The antibody Fv covers a surface of loops, with short stretches of helix and strand, on an SMI1/KNR4 family protein from Comamonadaceae. Aromatic and aliphatic side chains lie there among several acidic ones.

Target sequence: MEQPSSSPTVRLDEAALRAIASAYPGLAADYLAYLRDTGWGESASGCMIYSAPVPAHEIYGPDAALGGKLLLGDDFQGHCLGYDLQARCYGEVSPEGLWQPWPADQGLASYVA

Starting Fv: VH: QVQLQESGPGLVKPSETLSLTCTVSGFTLLFYELHWVRQAPGKGLEWLGVIMIGVPKHYNTPFTSRLTISVDTSKNQFSLKLSSVTAADTAVYYCARDIPRYFDHWGQGTLVTVSS VL: EIVLTQSPDFQSVTPKEKVTITCRASQSGEKNLHWYQQKPDQSPKLLIKHAKYLWSGIPSRFSGSGSGTDFTLTINSLEAEDAATYYCQQYMKRDGTFGQGTKLEIK

Modelled complex:
């Protein structure tokens, strides 16, 4: 695949970060810091990080057991990075919509680095 | 409910610029990759490009010199401009949204004819 | 760049028949392949995501399989309403490439 541009990530300004934090109280601080300091787009690991969370039910439908979960990125292969607002942990959503939580102390760095 | 609707002139003269707008409702433009796809009469689907706010735009290679995709968040719209059109650009134009990596919602499409 | 080649281009089919459509990608290792149905004068509609997972509301007579470079869409016991053109699509990063299409018509 040809590179469309030389700049793979775009940092968010403080107004955009405040809007996200307001919309999702309890969202992971390291995700917001990543958006501020590194930026959204294709990460160093090659996975995509979104500019804002996407409620998982908007993508996987109302029948999926994904209430309270947000999508934060994907691997370009159908597996999504997510965040559980209730459990306050990251996890993954498989292509069929199955949630697999990460250990509570595992942060965004393991996905983006 | 999620909706996308294309609008714009149905007729464009050769060498001029084709300009279309997709108006969205039921979701925020900030969170999704937004695509333009076209289909020449009797032909298959041809992906044109993608925009996501804050990310560099990405266009299909044959269109990189002629295509501009843009967003107006205040109007819930994203737009396509294709310059220097010829009869080969006659097609139905669709807008679509994508996340993750499949088009779950499409506009109804709008025919643009390039003719003198 | 990715090229997706579908087979056949066109098939005339009978109701209740099992129909198989193939999609071959020019590069191996891609897993983000999707199938769309487009009925005459309508927008495309997602049928199958990620090669094999049926989209919401799609009848169970549709199924998908494959991995790597070779993918298959199967319609078990075709219905008259399945007369349409079918497209495979694969992403390579942000490039959303489509196959040329397979048109099914009912005899």
């Amino acid at each position: 695949m040809e590179q469309p541009s030389s700049s793979p990530t775009v940092r968010l300004d403080e107004a955009a970060l405040r809007a996200i934090a307001s919309a999702y109280p309890g969202l992971a601080a390291d995700y917001l810091a990543y958006l501020r300091d590194t930026g959204w787009g294709e990460s160093a690991s090659g996975c995509m990080i979104y500019s804002a969370p996407v409620p998982a039910h908007e993508i996987y439908g109302p029948d999926a057991a994904l209430g309270g979960k947000l999508l934060l990125g994907d691997d370009f292969q159908g597996h999504c990075l997510g965040y559980d607002l209730q459990a306050r942990c990251y996890g993954e959503v498989s292509p069929e919509g199955l949630w697999q939580p990460w250990p509570a102390d595992q942060g965004l760095a393991s996905y983006v680095a | 409910q999620v909706q996308l609707q294309e609008s714009g002139p149905g007729l464009v003269k050769p060498s001029e610029t084709l300009s279309l707008t997709c108006t969205v409702s039921g979701f925020t433009l900030l969170f999704y990759e937004l695509h333009w796809v076209r289909q020449a009469p009797g032909k298959g689907l041809e992906w044109l490009g993608v925009i996501m706010i804050g990310v560099p735009k990405h266009y299909n290679t044959p269109f990189t010199s002629r295509l501009t995709i843009s967003v107006d968040t205040s109007k819930n719209q994203f737009s396509l401009k294709l310059s220097s059109v010829t009869a080969a650009d006659t097609a139905v134009y669709y807008c679509a949204r994508d996340i993750p990596r499949y088009f779950d919602h499409w506009g109804q499409g709008t025919l643009v004819t390039v003719s003198s | 760049e990715i090229v997706l080649t579908q087979s056949p281009d066109f098939q005339s089919v009978t109701p209740k028949e099992k129909v198989t459509i193939t999609c071959r990608a020019s590069q191996s290792g891609e897993k983000n392949l999707h199938w769309y149905q487009q009925k005459p004068d309508q927008s495309p509609k997602l049928l199958i995501k990620h090669a094999k997972y049926l989209w919401s509301g799609i009848p169970s007579r549709f199924s998908g399989s494959g991995s790597g470079t070779d993918f298959t869409l199967t319609i078990n016991s075709l219905e008259a309403e399945d007369a349409a053109t079918y497209y495979c699509q694969q992403y390579m990063k942000r490039d959303g490439t489509f196959g040329q299409g397979t048109k099914l018509e009912i005899k």

Every structure and binding effect described here is computed, not measured. Numbering is sequential along each chain.

Round 1 combines heavy-chain F31M with light-chain K31S and K93V. The original residues respectively touch target Ala52, touch Gln77 and form a salt bridge with Glu42. The predicted consequence is weaker binding, so the starting design remains the incumbent. No reliable pose emerges, though losing the Lys93 charge pair may contribute.

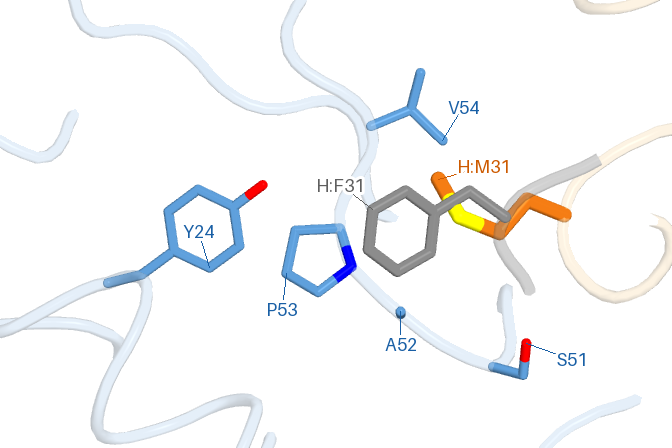
Heavy-chain F31M near target Ser51, Ala52 and Val54, with the old side chain gray, the new one orange and target residues blue. Only one of the repeated predictions is pictured each time, with dashes for its possible hydrogen bonds; the text goes by what most predictions agree on, which may be fewer bonds.

Round 2 pairs light-chain K31S and R94F. Lys31 rests on target Gln77, while Arg94 in CDR-L3 has no lasting partner. Introducing them raises predicted affinity, and both are kept. Ser31 hydrogen-bonds to Gln77, and Phe94 meets target Met48. Either could help, and K31S now looks a less likely cause of the earlier loss.

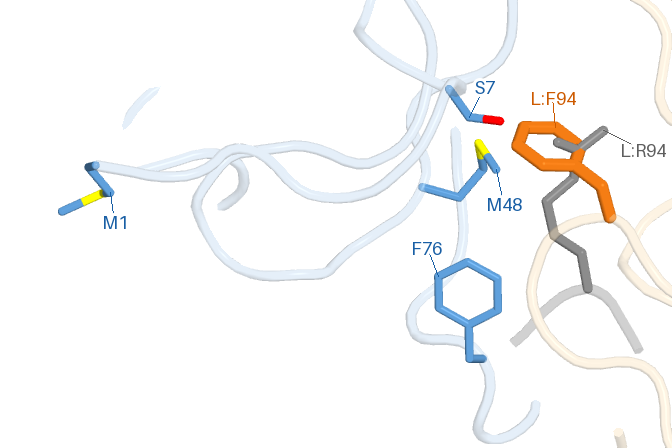
Light-chain R94F near target Met48 and Phe76.

Round 3 makes heavy-chain H58N and R101S. His58 only grazes target Ser6, whereas Arg101 in CDR-H3 forms a salt bridge with target Asp74 and lies against Phe76. Modelled binding falls far short of the incumbent's. The variant cannot be placed with confidence, and the arginine, having more to lose, is the likelier cause.

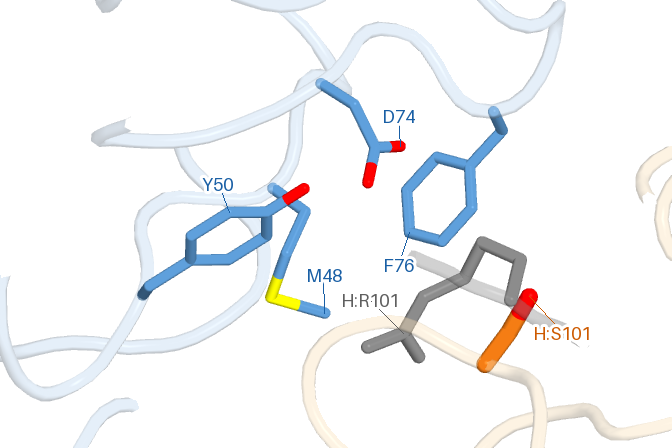
Heavy-chain R101S near target Asp74 and Phe76.

Round 4 tries heavy-chain P100N and light-chain H50Q. The proline sits against target Ile59 and Cys80, the histidine against Gln77 and Gly78. The computed grip loosens sharply, leaving no dependable pose. A polar amide may suit the nonpolar Ile59 patch poorly, but the two effects cannot be separated.

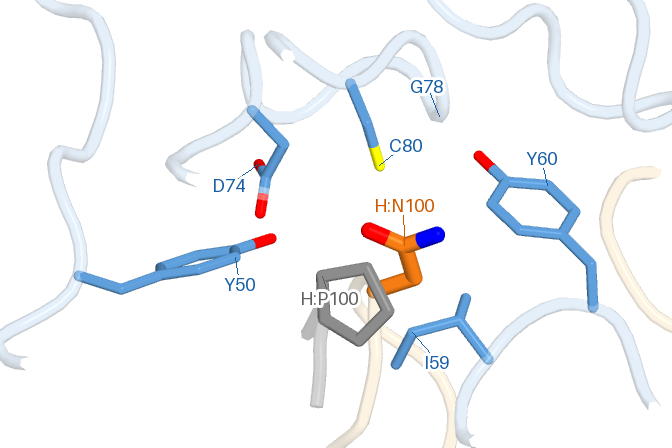
Heavy-chain P100N near target Ile59 and Cys80.

Round 5 brings heavy-chain L30D and I53F. Leu30 brushes target Ser51, and Ile53 in CDR-H2 has no stable contact. Binding is predicted to improve, and the pair joins the incumbent. Asp30 remains marginal, while Phe53 lies against target Trp40, Met48 and Tyr50. A ring plausibly fills this hydrophobic cluster better, although contacts also shift elsewhere, including a new hydrogen bond from heavy-chain Arg97 to the target Glu58 backbone.

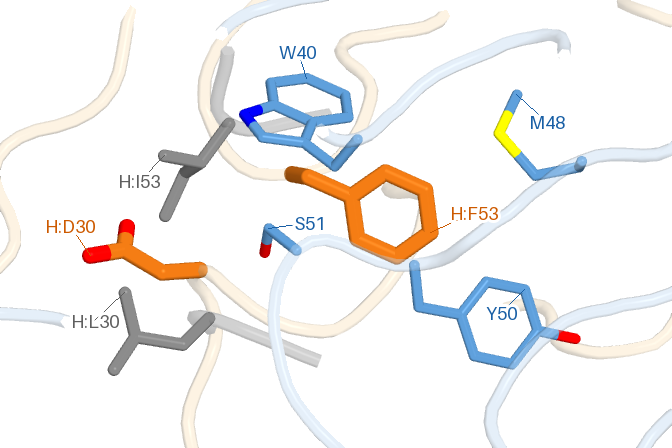
Heavy-chain I53F and L30D near target Trp40, Met48, Tyr50 and Ser51, with the old binder overlaid on the new pose.

Round 6 couples heavy-chain Y32F with R101S. Tyr32 in CDR-H1 touches target Val54 and Ile59 and hydrogen-bonds to Glu58, while Arg101 engages Asp74 and Phe76. These mutations greatly lower expected affinity. No trustworthy structure results, but each removes a group that pairs with a target carboxylate.

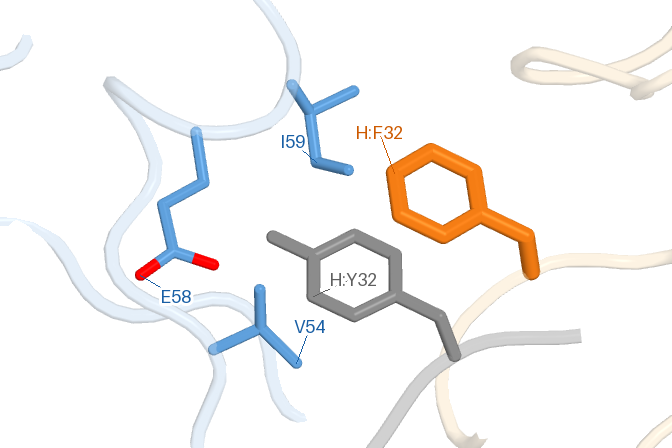
Heavy-chain Y32F near target Val54, Glu58 and Ile59.

Round 7 tests heavy-chain F31K, P56L and P100L. Phe31 touches target Ala52, Pro56 touches Trp40, and Pro100 now meets Asp74 and Cys80. The variant outperforms the incumbent in predicted binding and replaces it. All those contacts persist, while Leu56 adds target Val10 and Leu100 adds Ile59 and Tyr60. The leucines probably reach nonpolar surface that the compact prolines leave uncovered.

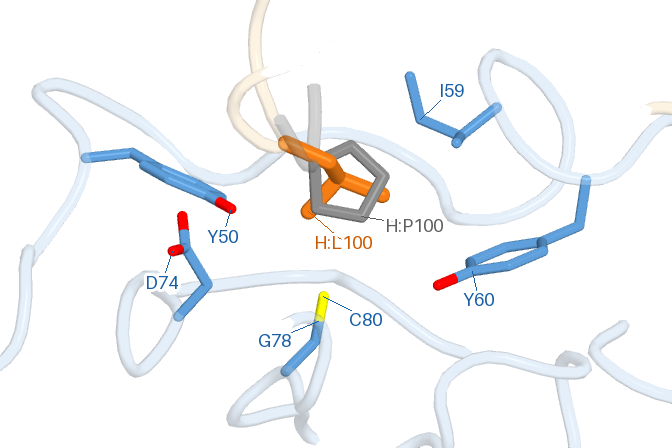
Heavy-chain P100L near target Ile59, Tyr60, Asp74 and Cys80.

Round 8 combines heavy-chain L56W with light-chain F94H and D95Q. Leu56 covers target Val10 and Trp40, Phe94 skims Ser7 and Met48, and Asp95 has no regular partner. The modelled grip is about unchanged, and the incumbent stays. Trp56 adds target Pro8 and Gly41, His94 makes only faint contact, and Gln95 stays clear. Light-chain Lys93 loses target Glu42 and Phe76, so gains and losses may cancel.

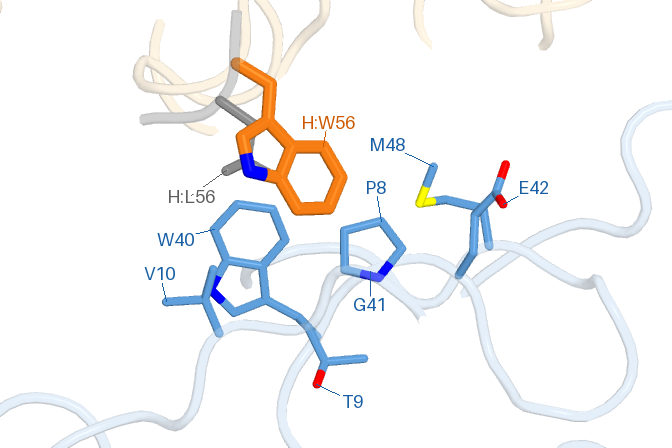
Heavy-chain L56W near target Pro8, Val10, Trp40 and Gly41.

Round 9 makes heavy-chain I99V and L100I in CDR-H3. Ile99 contacts target Tyr50 and Ile59, and Leu100 contacts Ile59, Tyr60, Asp74 and Cys80. The computed result is poorer binding. Ile100 keeps its partners and adds target Gly78, but Val99 loses Tyr50, and light-chain Lys93 leaves target Phe76. Shortening residue 99 seems the likelier cost.

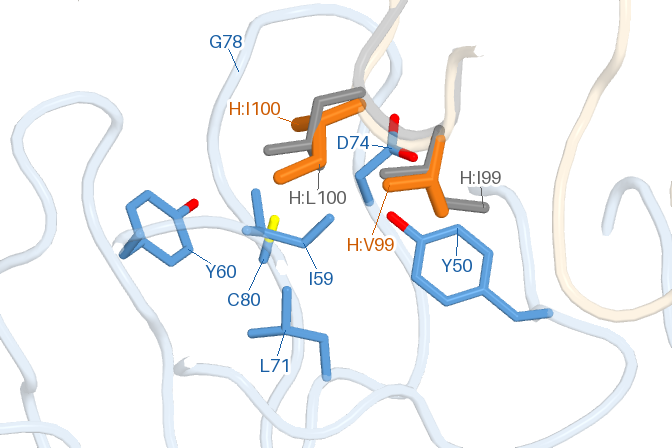
Heavy-chain I99V and L100I near target Tyr50, Ile59 and Tyr60.

Round 10 joins heavy-chain I99P to light-chain Y53R and D95Y. Ile99 rests on target Tyr50 and Ile59, Tyr53 in CDR-L2 rests on Pro95 and Glu96, and Asp95 is unengaged. Introducing the three cuts predicted affinity steeply. Pro99 scarcely reaches Ile59, Arg53 hydrogen-bonds to the Glu96 backbone but leaves Pro95, and Tyr95 finds no partner. The pose shifts and heavy-chain Tyr32 loses target Glu58 and Ile59, suggesting a disturbed fit along that helix.

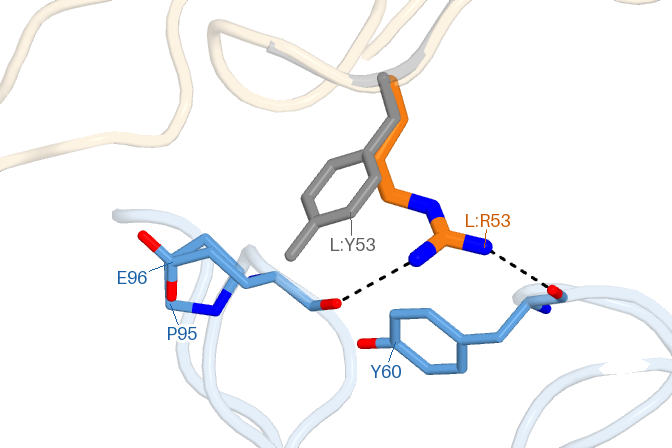
Light-chain Y53R near target Pro95 and Glu96, with the old binder overlaid on the new pose.

Round 11 pairs heavy-chain V55E with L100I. Val55 touches target Trp40, and Leu100 occupies the patch around Ile59. Modelled binding roughly matches that of the incumbent, which is retained. Glu55 still meets Trp40, perhaps through its methylene groups, and Ile100 trades target Asp74 for Gly78. This apparent tolerance of L100I points again to I99V in round 9.

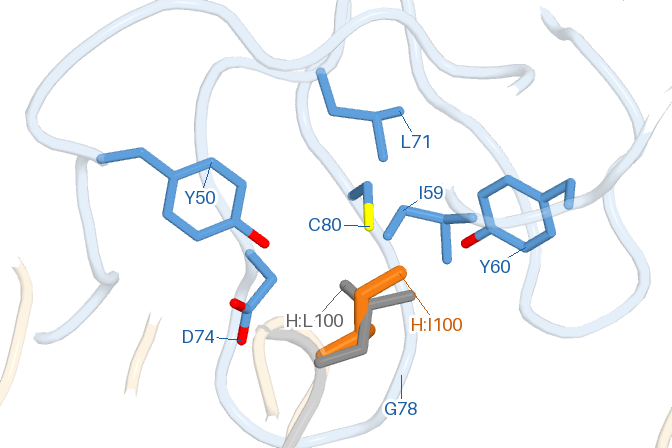
Heavy-chain L100I near target Ile59, Tyr60, Gly78 and Cys80.

Round 12 introduces heavy-chain L29I, M52L and L100I with light-chain A51V. Met52 grazes target Trp40 and Met48, Leu100 sits as before, and Leu29 and Ala51 lack steady contacts. The predicted grip tightens, and all four carry forward. Leu52 settles against Trp40, Ile100 keeps the leucine's partners, and Ile29 and Val51 stay unengaged. Heavy-chain Phe53 regains target Met48, while light-chain Glu30 and Ser31 gain hydrogen bonds to target Gln77. The benefit may be spread across these adjustments.

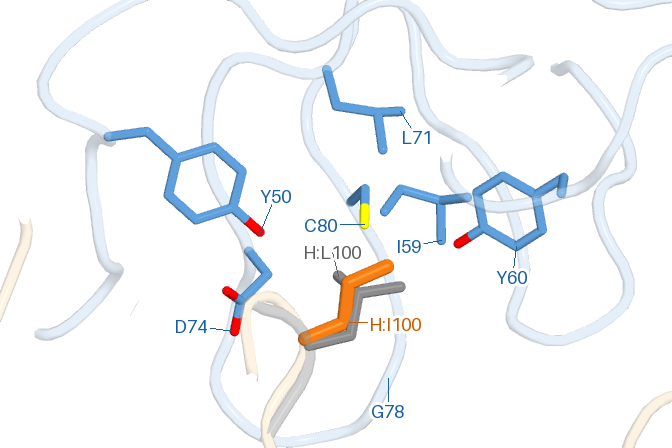
Heavy-chain L100I near target Ile59, Tyr60, Asp74 and Cys80.

Round 13 makes light-chain E30G, W55Q and Y91L. Glu30 touches and hydrogen-bonds to target Gln77, Trp55 brushes Ile59, and Tyr91 has no firm contact. Computed binding improves, giving a new incumbent. Gly30 hardly reaches Gln77, and Gln55 and Leu91 have no stable partners. The light-chain Gly29 backbone now bonds to Gln77, but light-chain Lys49 loses its bond to target Pro95. The contacts do not clearly explain the gain.

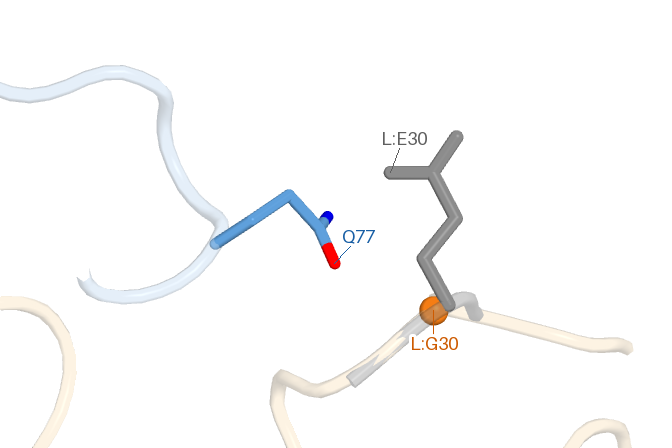
Light-chain E30G near target Gln77.

Round 14 tries heavy-chain R101S with Y102W. Arg101 holds target Asp74 and Phe76, while Tyr102 lightly touches Ile59. The pair lowers expected affinity drastically and yields no convincing pose. R101S has now accompanied a large loss with three different partners, which strongly implicates it.

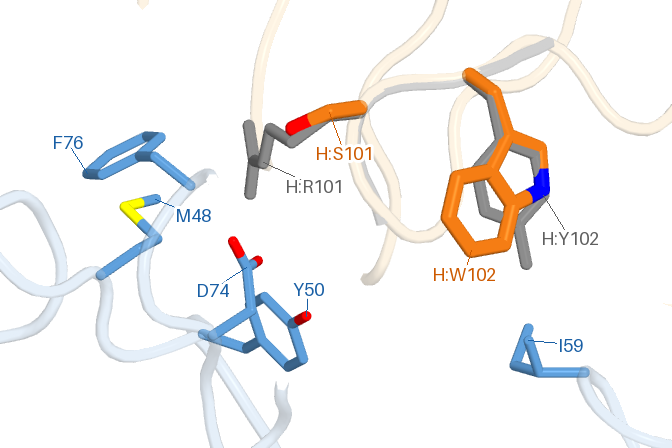
Heavy-chain R101S and Y102W near target Ile59, Asp74 and Phe76, with the variant overlaid on the earlier pose.

Round 15 combines heavy-chain F53R and R101F with light-chain Y53D. Phe53 covers target Trp40, Met48, Tyr50 and Ser51, Arg101 holds Asp74 and Phe76, and Tyr53 lies on Pro95 and Glu96. Predicted binding trails the incumbent's badly, and the pose is uncertain. Plausible costs are a charge in the hydrophobic cluster, a lost salt bridge, and an acid beside target Glu96.

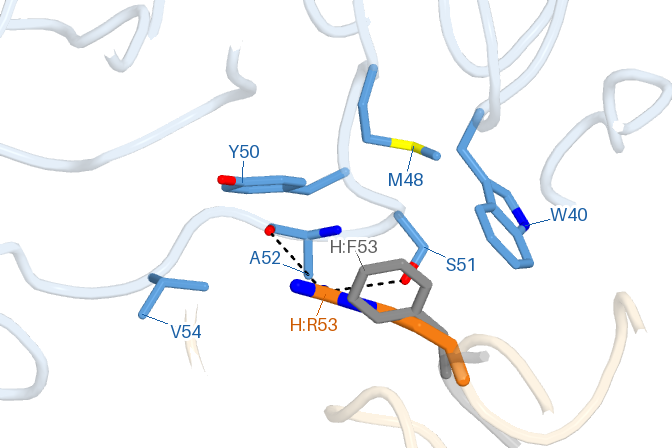
Heavy-chain F53R near target Trp40, Met48 and Tyr50.

Round 16 tests heavy-chain I99Y with light-chain S31A and N32I. Ile99 touches target Ile59, Ser31 hydrogen-bonds to Gln77, and Asn32 skims Phe76 and Gln77. The modelled grip loosens greatly. In a shifted pose, Tyr99 meets target Val54 and bonds to Glu58. Ala31 keeps a backbone bond to Gln77 and touches Pro95, while Ile32 covers Phe76 through Gly78. Heavy-chain Asp30, Tyr32 and Phe53 lose contacts, so the bulkier side chains may make their new ones by displacing the Fv.

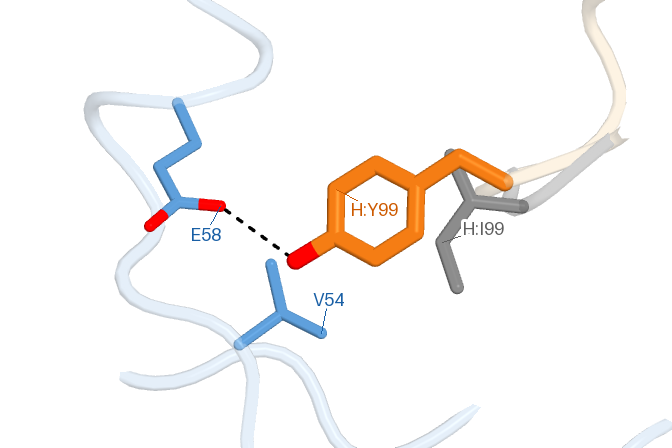
Heavy-chain I99Y near target Val54 and Glu58, with the old binder overlaid on the new pose.

The best design is the round 13 variant, predicted to bind far better than the start. It carries heavy-chain L29I, L30D, F31K, M52L, I53F, P56L and P100I, and light-chain E30G, K31S, A51V, W55Q, Y91L and R94F.

Final Fv: VH: QVQLQESGPGLVKPSETLSLTCTVSGFTIDKYELHWVRQAPGKGLEWLGVILFGVLKHYNTPFTSRLTISVDTSKNQFSLKLSSVTAADTAVYYCARDIIRYFDHWGQGTLVTVSS VL: EIVLTQSPDFQSVTPKEKVTITCRASQSGGSNLHWYQQKPDQSPKLLIKHVKYLQSGIPSRFSGSGSGTDFTLTINSLEAEDAATYYCQQLMKFDGTFGQGTKLEIK

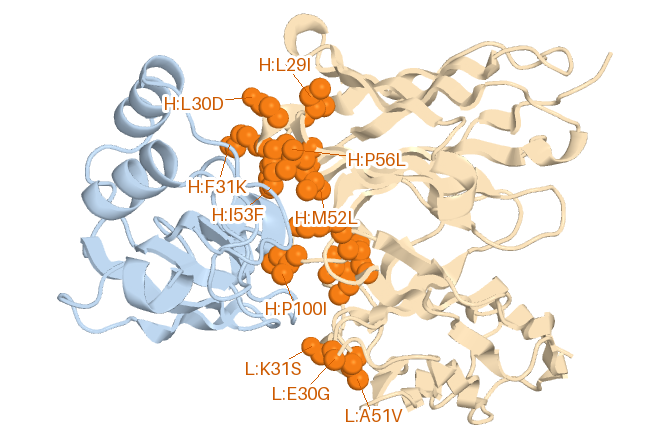
The final complex, with the target pale blue, the binder pale orange and side chains that differ from the start as orange spheres.

Because mutations always come in groups, the preferences at single positions are inferences. The predictions favor a CDR-H3 with heavy-chain Arg101 against target Asp74 and Phe76, leucine or isoleucine at 100 against Ile59, Tyr60 and Cys80, and isoleucine at 99. Around target Trp40 they favor heavy-chain Phe53, flanked by nonpolar residues at 52 and 56. Polar contacts complete the interface: heavy-chain Tyr32 with target Glu58, light-chain Ser31 with target Gln77, and light-chain Lys93 with target Glu42. Light-chain rings at 50, 53 and 94 cover target Gly78, Pro95 and Met48 respectively.

The predictions disfavor replacing heavy-chain Arg101, putting a polar residue at heavy-chain 100, changing the size or shape of heavy-chain 99, and placing a charge at position 53 of either chain. Extra contacts bring no predicted benefit when they come with a displaced pose and a lost bond between heavy-chain Tyr32 and target Glu58.